How does a binder grip a site made mostly of loops, where charged and polar groups that are comfortable in water lie among aromatic rings and prolines? That is the problem posed here by the peptide methionine sulfoxide reductase MsrB from Pseudomonadota, and the binder is a nanobody. All structures and binding outcomes below are computed predictions, and none has been measured in an experiment.

The target sequence is: MSNKISKTEAEWRAQLTPEQFAICREKGTERAFTGHYHDCHEPGIYRCVCCGKALFDSNTKFDSGSGWPSFWQPVQADNVATAEDRSFFMRRTEVVCADCGAHLGHVFDDGPKPTGLRYCINSASLRLDRTGKVDSPDGA

The starting nanobody is: EVQLVESGGGLVQAGGSLRLSCVASGIDVSLYSFAWYRQPPGNERDWVATISRGNTFYADSVKGRFTVSRDNAKNTLYLQMNSLEPEDTATYYCWDERRQIWGQGTLVTVSS

In silico complex, binder last:
Amino acid sequence: MSNKISKTEAEWRAQLTPEQFAICREKGTERAFTGHYHDCHEPGIYRCVCCGKALFDSNTKFDSGSGWPSFWQPVQADNVATAEDRSFFMRRTEVVCADCGAHLGHVFDDGPKPTGLRYCINSASLRLDRTGKVDSPDGA
Amino acid sequence: EVQLVESGGGLVQAGGSLRLSCVASGIDVSLYSFAWYRQPPGNERDWVATISRGNTFYADSVKGRFTVSRDNAKNTLYLQMNSLEPEDTATYYCWDERRQIWGQGTLVTVSS
């Protein structure tokens, strides 16, 4: 599936810090309890650090105890995409930005109601937009 | 410090209605997700409803009968319960999803 936003590796490296690039473009994982947002309770919209797409609303963020920012639902289902990730004899469901393919983290089925899902997301893939505005609707 | 205080429980006949209130302090109800849970006698707590920003979510067993809402001016959450059935008998709890904080509970008893 092609991304709506596509840039060369050089273009991404120019835009992103080395940590952001390693996480978002090379499928890295930040260490637990080290990311900027694992303990953040401020209201706002978490956007893809690569392309600015609205990904998660702080209203769905919860304290999972995992050491990573955790959400039970994206702002819109189609703003993220999923893929199977088979690493180190584990099966996990990878979560990526639907527009630019940035690696965000993984989703698990051990989350709270109403969805039962836990989106376990790297802080380095997110930027908190405290204005609370979501992108314009499709076709607007 | 966040506190949630439920009220409005009581004894009601089957088919009746009640409105539960949850007064929040130390947190702005308009900015966060909140839920209602219930614990039937001798059972575990079951999820009832969630309100998050402009969206509401309901357990299948209560859809169409219960409505969750908030009054931001009073910093209060509500659960309007209509068409009550004996199986709705439980202690009802308000839940702050972000910080995982419970209220004290309010008992609802539905008689047949």
């Amino acid at each position: 599936m092609s991304n709506k936003i596509s840039k060369t590796e050089a273009e991404w490296r120019a835009q992103l810090t080395p940590e952001q690039f390693a996480i978002c473009r090379e499928k890295g994982t930040e260490r637990a309890f080290t990311g900027h947002y694992h303990d953040c309770h401020e209201p706002g919209i978490y956007r893809c650090v690569c392309c600015g797409k609205a990904l998660f609303d702080s209203n769905t963020k919860f304290d999972s105890g995992s050491g990573w920012p955790s959400f039970w639902q994206p702002v819109q289902a189609d703003n993220v995409a999923t893929a199977e990730d088979r690493s180190f004899f584990m099966r996990r469901t990878e979560v990526v930005c639907a527009d630019c393919g940035a690696h965000l983290g993984h989703v698990f089925d051990d989350g709270p109601k109403p969805t039962g899902l836990r989106y376990c997301i790297n802080s380095a893939s997110l930027r908190l937009d405290r204005t609370g505005k979501v992108d314009s609707p499709d076709g607007a | 410090e966040v506190q949630l205080v439920e009220s409005g429980g009581g004894l009601v006949q089957a088919g009746g209605s009640l409105r539960l209130s949850c007064v929040a302090s130390g947190i702005d109800v308009s900015l966060y997700s909140f839920a209602w849970y219930r614990q039937p006698p001798g059972n575990e707590r079951d999820w009832v409803a969630t309100i998050s920003r402009g969206n509401t979510f309901y357990a299948d067993s209560v859809k169409g009968r219960f409505t969750v809402s908030r009054d931001n001016a009073k910093n209060t959450l509500y659960l309007q319960m209509n068409s009550l059935e004996p199986e709705d008998t439980a202690t009802y709890y308000c839940w702050d999803e972000r910080r995982q904080i419970w209220g004290q509970g309010t008992l609802v008893t539905v008689s047949s």

Residues are numbered sequentially along each chain, without an antibody numbering scheme. Every mutation is made in the working design, the best nanobody so far.

What does R53Y do in CDR2, where Arg53 forms a salt bridge with target Asp57 and lies against target Asn59?

The mutant is a better predicted binder and becomes the working design. Tyr53 gives up the salt bridge, keeps the Asn59 contact and reaches target Val134. Elsewhere, binder Tyr32 meets target His41 and Ser58, while binder Arg98 trades a hydrogen bond to the His41 backbone for a salt bridge with target Asp63. The ring may offer a more useful packing surface than the flexible arginine.

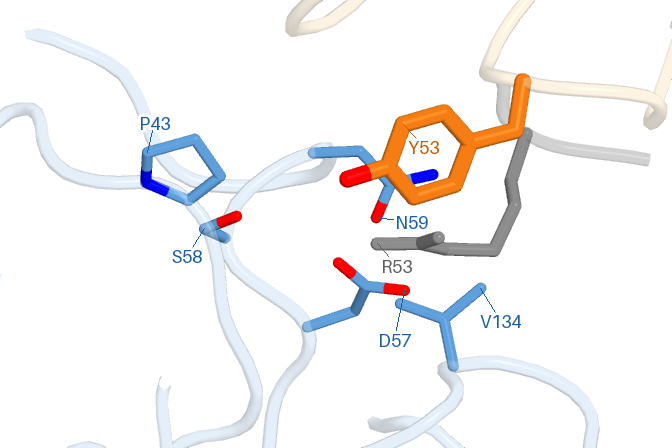
R53Y is shown with the old side chain in gray, the new one in orange and target residues, including Asp57, Asn59 and Val134, in blue. In every panel, a dashed line is a polar contact in that particular model; the text follows the consensus of the predictions, so the two can differ.

How does F57L/R98D fare? Phe57 in CDR2 rests on target Trp72 and Pro114. Arg98 in CDR3 touches and hydrogen-bonds to target His41, and holds target Asp63 by both a salt bridge and a backbone-to-backbone hydrogen bond.

The pair is strongly disfavored by the calculation, and no reliable binding arrangement emerges. Losing the ring or bringing an acid near Asp63 could each be responsible.

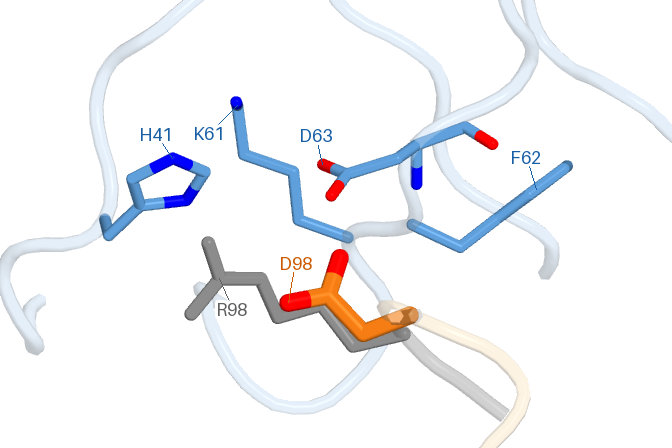
R98D is overlaid on the earlier design's pose, near target His41 and Asp63.

What about R98G alone, removing the side chain that reaches target His41 and Asp63?

This mutant is far less likely to bind, by the model, and its position on the target is uncertain. In this working design, CDR3 may depend on the arginine for its contacts or its shape.

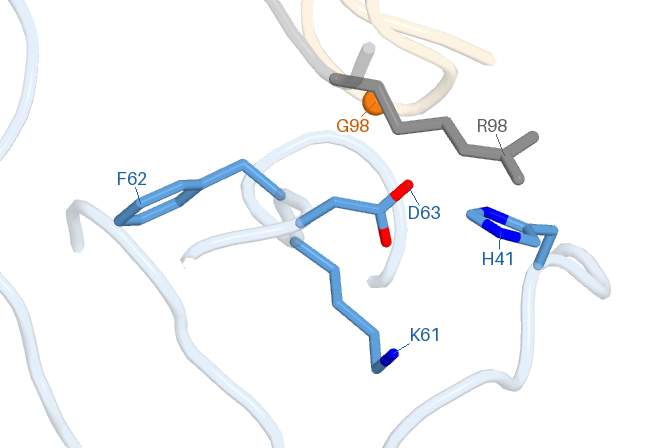
R98G appears beside target His41, Lys61 and Asp63.

What follows from F57Y/E97M? Phe57 contacts target Trp72 and Pro114, while Glu97 in CDR3 hydrogen-bonds to Trp72 and lies against both it and target Pro112.

The combination is expected to enhance affinity and is carried forward. Tyr57 keeps the ring contacts and adds a hydrogen bond to target Gln73, and Met97 sits against Trp72 and Pro112. Binder Arg98 and Arg99 gain hydrogen bonds to target His41, although the Arg98 salt bridge and the recent Tyr32 contacts disappear. Methionine plausibly suits those nonpolar rings better than a carboxylate, but neither mutation can be credited separately.

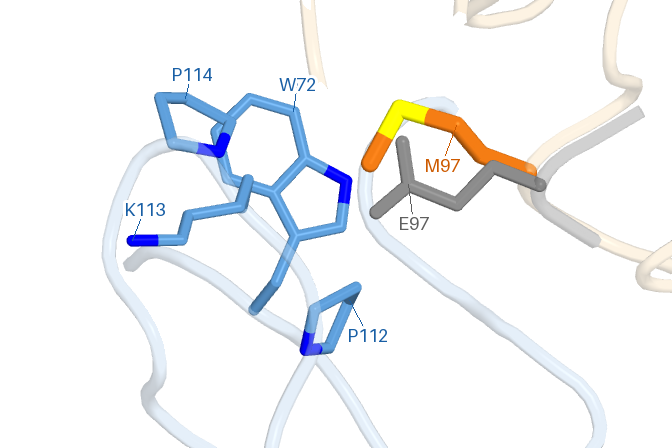
E97M is shown with target Trp72, Pro112 and Pro114.

How does CDR2 respond to Y53M/Y57Q? Tyr53 now hydrogen-bonds to target Asp57 and rests on it and Asn59, while Tyr57 engages target Trp72, Gln73 and Pro114.

The result is a much poorer predicted binder that cannot be placed with confidence. Exchanging two flat rings for flexible chains probably costs packing, though the share of each is unknown.

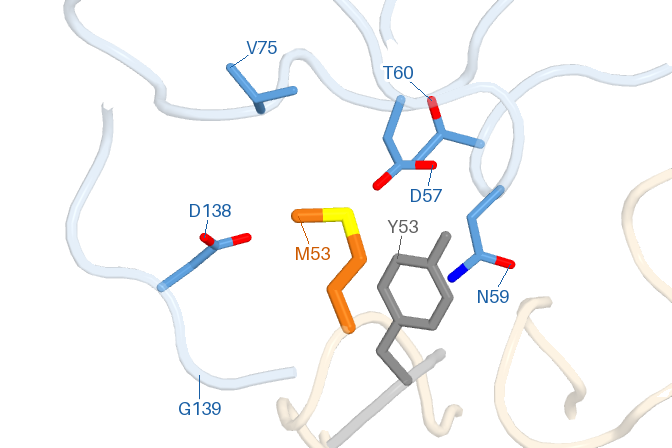
Y53M is shown near target Asp57 and Asn59.

What happens with Q100N, which shortens a CDR3 glutamine that hydrogen-bonds to the backbone of target Asp63?

It is expected to reduce affinity sharply. Asn100 still touches Asp63 but loses the hydrogen bond. Also gone are binder Arg98's backbone bond to Asp63 and the bonds from binder Tyr32 and Arg99 to target His41. Asparagine may therefore disturb the seating of the whole loop.

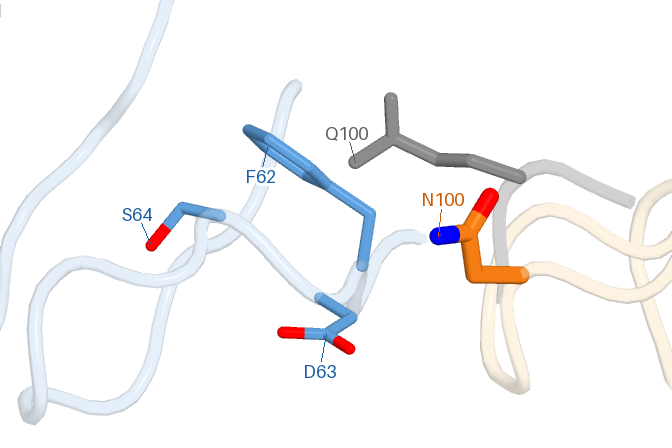
Q100N appears with target Phe62, Asp63 and Ser64.

What is the effect of S33Y in CDR1, where Ser33 hydrogen-bonds to the backbone of target Asn59?

The change is computed to be highly unfavorable, leaving no dependable picture of the complex. Tyrosine also carries a hydroxyl, but its bulky ring probably holds that group too far out to do serine's job.

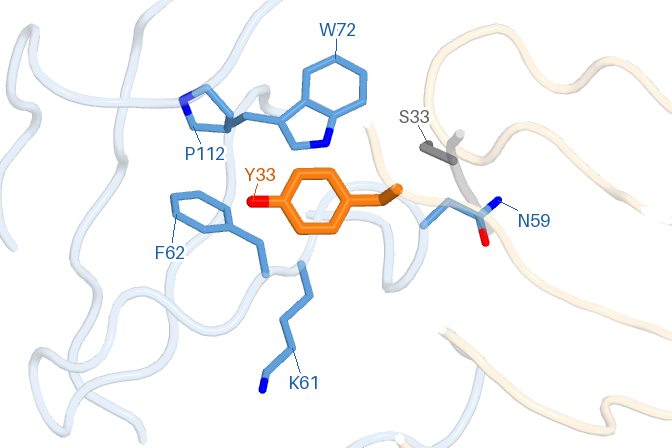
S33Y is shown among target Asn59, Phe62 and Trp72.

Does L31T matter, given that Leu31 in CDR1 only grazes target Pro43 and Asn59?

The mutant is a poorer predicted binder. Thr31 retains just a faint touch on Asn59. A little nonpolar contact with Pro43 may be missed, but such light contacts explain little.

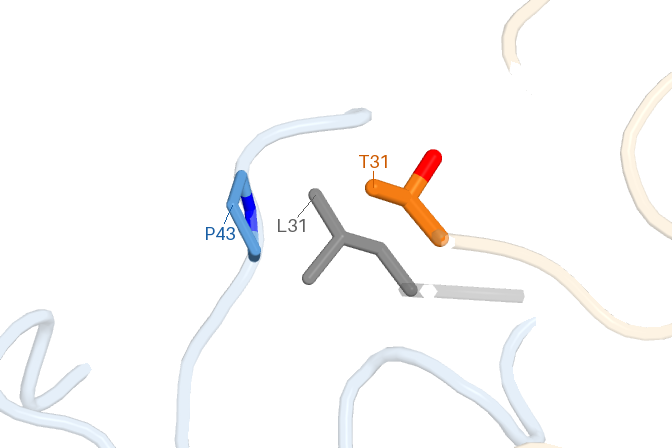
L31T is shown beside target Pro43.

How does S33M fare, putting a flexible, nonpolar chain in place of the serine bonded to target Asn59?

It is heavily disfavored by the calculation, with no trustworthy placement. Taken with the tyrosine result, this suggests that position 33 needs a small side chain able to hydrogen-bond at close range.

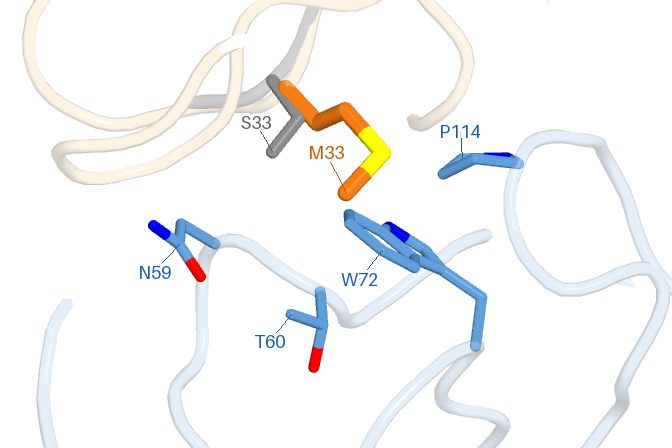
S33M is overlaid on the earlier design's pose, near target Asn59 and Trp72.

What does Y57P do, replacing the tyrosine that lies on target Trp72 and Pro114 and bonds to Gln73?

By the model, the mutant is much less likely to bind, and its contacts cannot be read reliably. Proline lacks the reach of the aromatic ring and may also distort the CDR2 backbone.

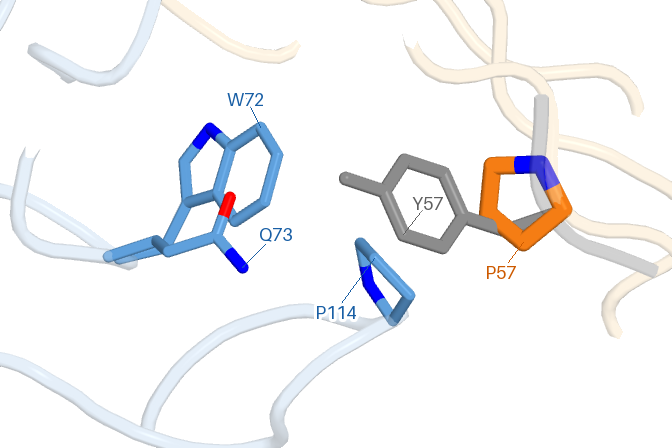
Y57P appears with target Trp72, Gln73 and Pro114.

And Y57S/R98V? This changes the same tyrosine along with Arg98, which touches target His41, hydrogen-bonds to its backbone and pairs backbone to backbone with target Asp63.

A large drop in affinity is expected, and no convincing complex forms. Serine offers little packing surface, and branched valine could strain CDR3, but the two effects cannot be separated.

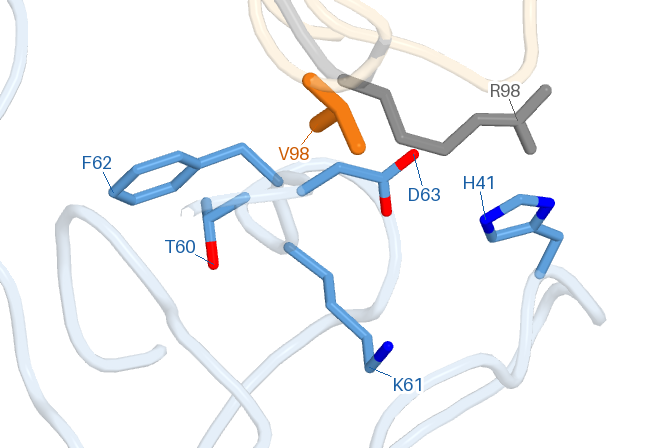
R98V is overlaid on the earlier design's pose, near target His41 and Asp63.

What does R98G do in the present working design, where Arg98 contacts target His41 and the Asp63 backbone?

This time it gives a far better predicted binder, which becomes the working design. Gly98 keeps the backbone bond to Asp63. The arginine's contacts vanish, as do binder Arg99's hydrogen bond to His41 and binder Tyr57's contact with target Trp72, so the contacts alone do not explain the gain. Only F57Y/E97M distinguishes this mutant from the earlier R98G. Perhaps with that pair in place, and the salt bridge already gone, the arginine is a burden and glycine lets the loop settle.

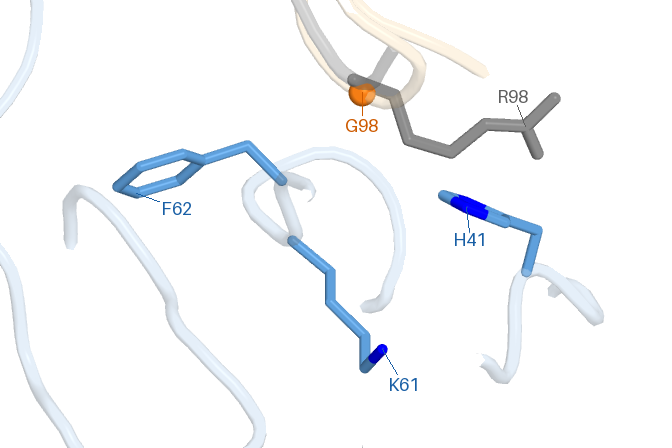
R98G is shown with target His41, Lys61 and Phe62.

What comes of Y57A, now that Tyr57 rests only on target Pro114?

The mutation is computed to be very unfavorable, and the binding geometry becomes uncertain. A methyl group presumably cannot cover proline as an aromatic face does.

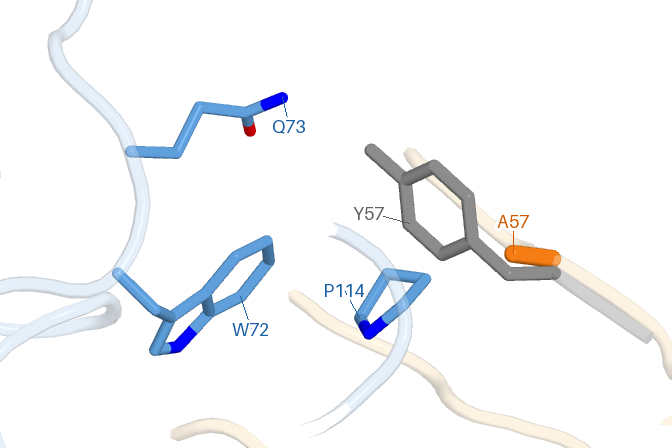
Y57A is shown near target Trp72 and Pro114.

How about Y57R, which offers target Pro114 a long, charged side chain in place of the ring?

This too is a much poorer predicted binder, without a well-defined position on the target. Length apparently does not substitute for an aromatic ring here.

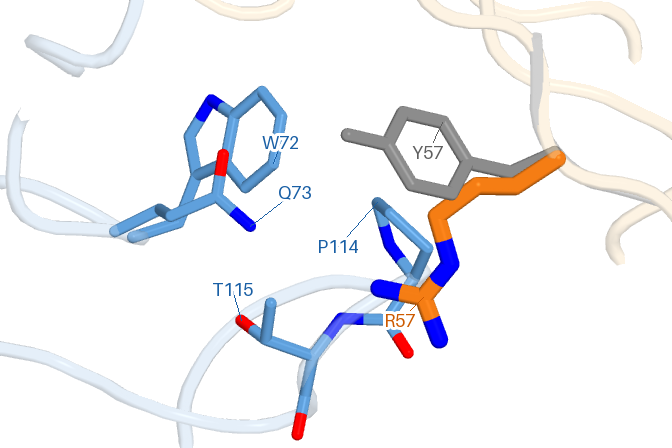
Y57R is overlaid on the earlier design's pose, near target Trp72, Gln73 and Pro114.

What does Q100M do, removing the amide that hydrogen-bonds to the backbone of target Asp63?

Predicted binding is about unchanged, and the working design keeps Gln100. Met100 only brushes Asp63, while binder Trp95 gains contact with target Pro112. The hydrogen bond thus seems replaceable, and the earlier asparagine result may owe more to side-chain length or loop shape.

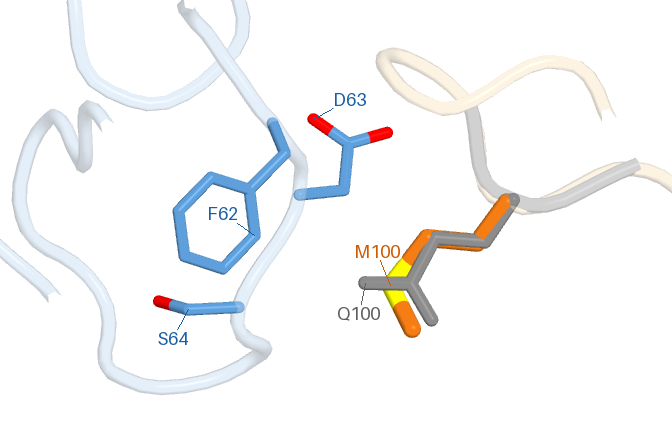
Q100M appears beside target Phe62, Asp63 and Ser64.

How does G98K fare, adding a positive side chain where glycine makes only its backbone bond to target Asp63?

It is strongly disfavored by the calculation. Lys98 keeps that bond, forms a salt bridge with Asp63, and touches and hydrogen-bonds to target His41, while binder Trp95 meets target Pro112. However, its charge also lies close to target Lys61. Repulsion, or the loss of glycine's backbone freedom, may outweigh the added contacts.

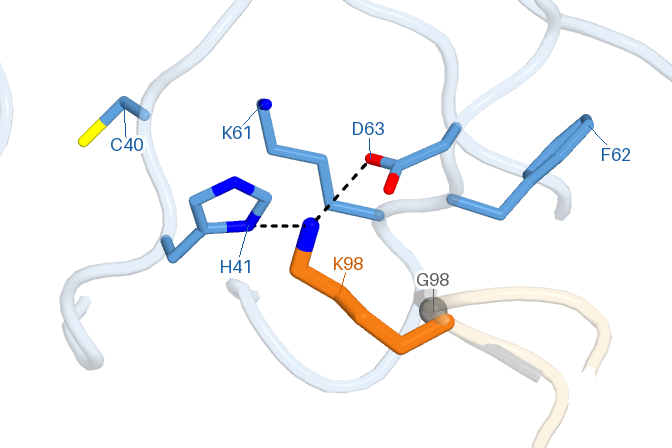
G98K is shown with target His41, Lys61 and Asp63.

What results from G98R/Q100F, which changes two CDR3 residues that both hydrogen-bond to the backbone of target Asp63?

The mutant is far less likely to bind, by the model, and yields no credible arrangement. Restoring arginine undoes a large predicted gain, so phenylalanine's own effect is unclear.

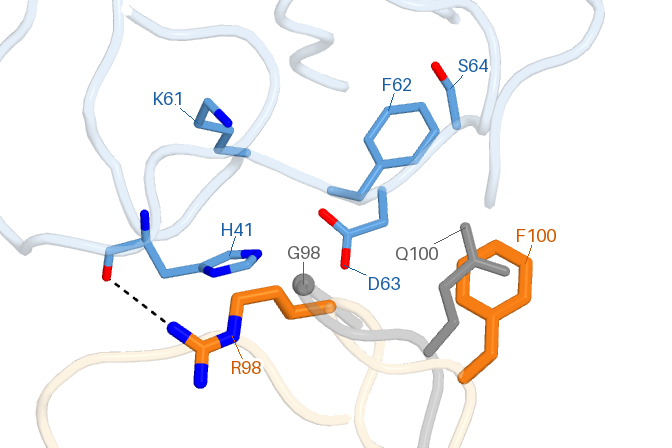
G98R/Q100F is shown near target His41, Asp63 and Ser64.

The best design overall carries R53Y/F57Y/E97M/R98G. It is a far better predicted binder than the starting nanobody, and its interface is modelled with confidence.

Its sequence is: EVQLVESGGGLVQAGGSLRLSCVASGIDVSLYSFAWYRQPPGNERDWVATISYGNTYYADSVKGRFTVSRDNAKNTLYLQMNSLEPEDTATYYCWDMGRQIWGQGTLVTVSS

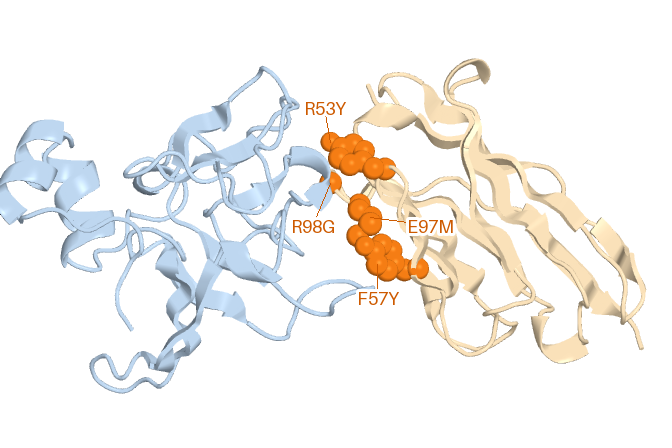
The whole final complex shows the target in pale blue and the binder in pale orange, with side chains that differ from the start as orange spheres.

The predictions favor a binder that covers the target's Trp72, Pro112 and Pro114 with aromatic and nonpolar side chains. Binder Met97 lies on the first two, while Tyr57, Thr50 and framework Trp47 meet Pro114. Position 57 appears to need an aromatic ring, although the benefit of tyrosine over phenylalanine is seen only together with Met97. At position 53, tyrosine is preferred to arginine against target Asp57 and Asn59.

Around this packing, the favored design hydrogen-bonds to the target's backbone: binder Tyr32 to His41, a small Ser33 to Asn59, and Gly98 and Gln100 to Asp63. Glycine is favored at 98 only in the design that already has Tyr57 and Met97. Position 100 accepts glutamine or methionine, and leucine is preferred to threonine at 31, beside target Pro43. The calculations argue against bulk at 33, a nonaromatic residue at 57, asparagine at 100 and, in the final setting, a long positive side chain at 98 near target Lys61.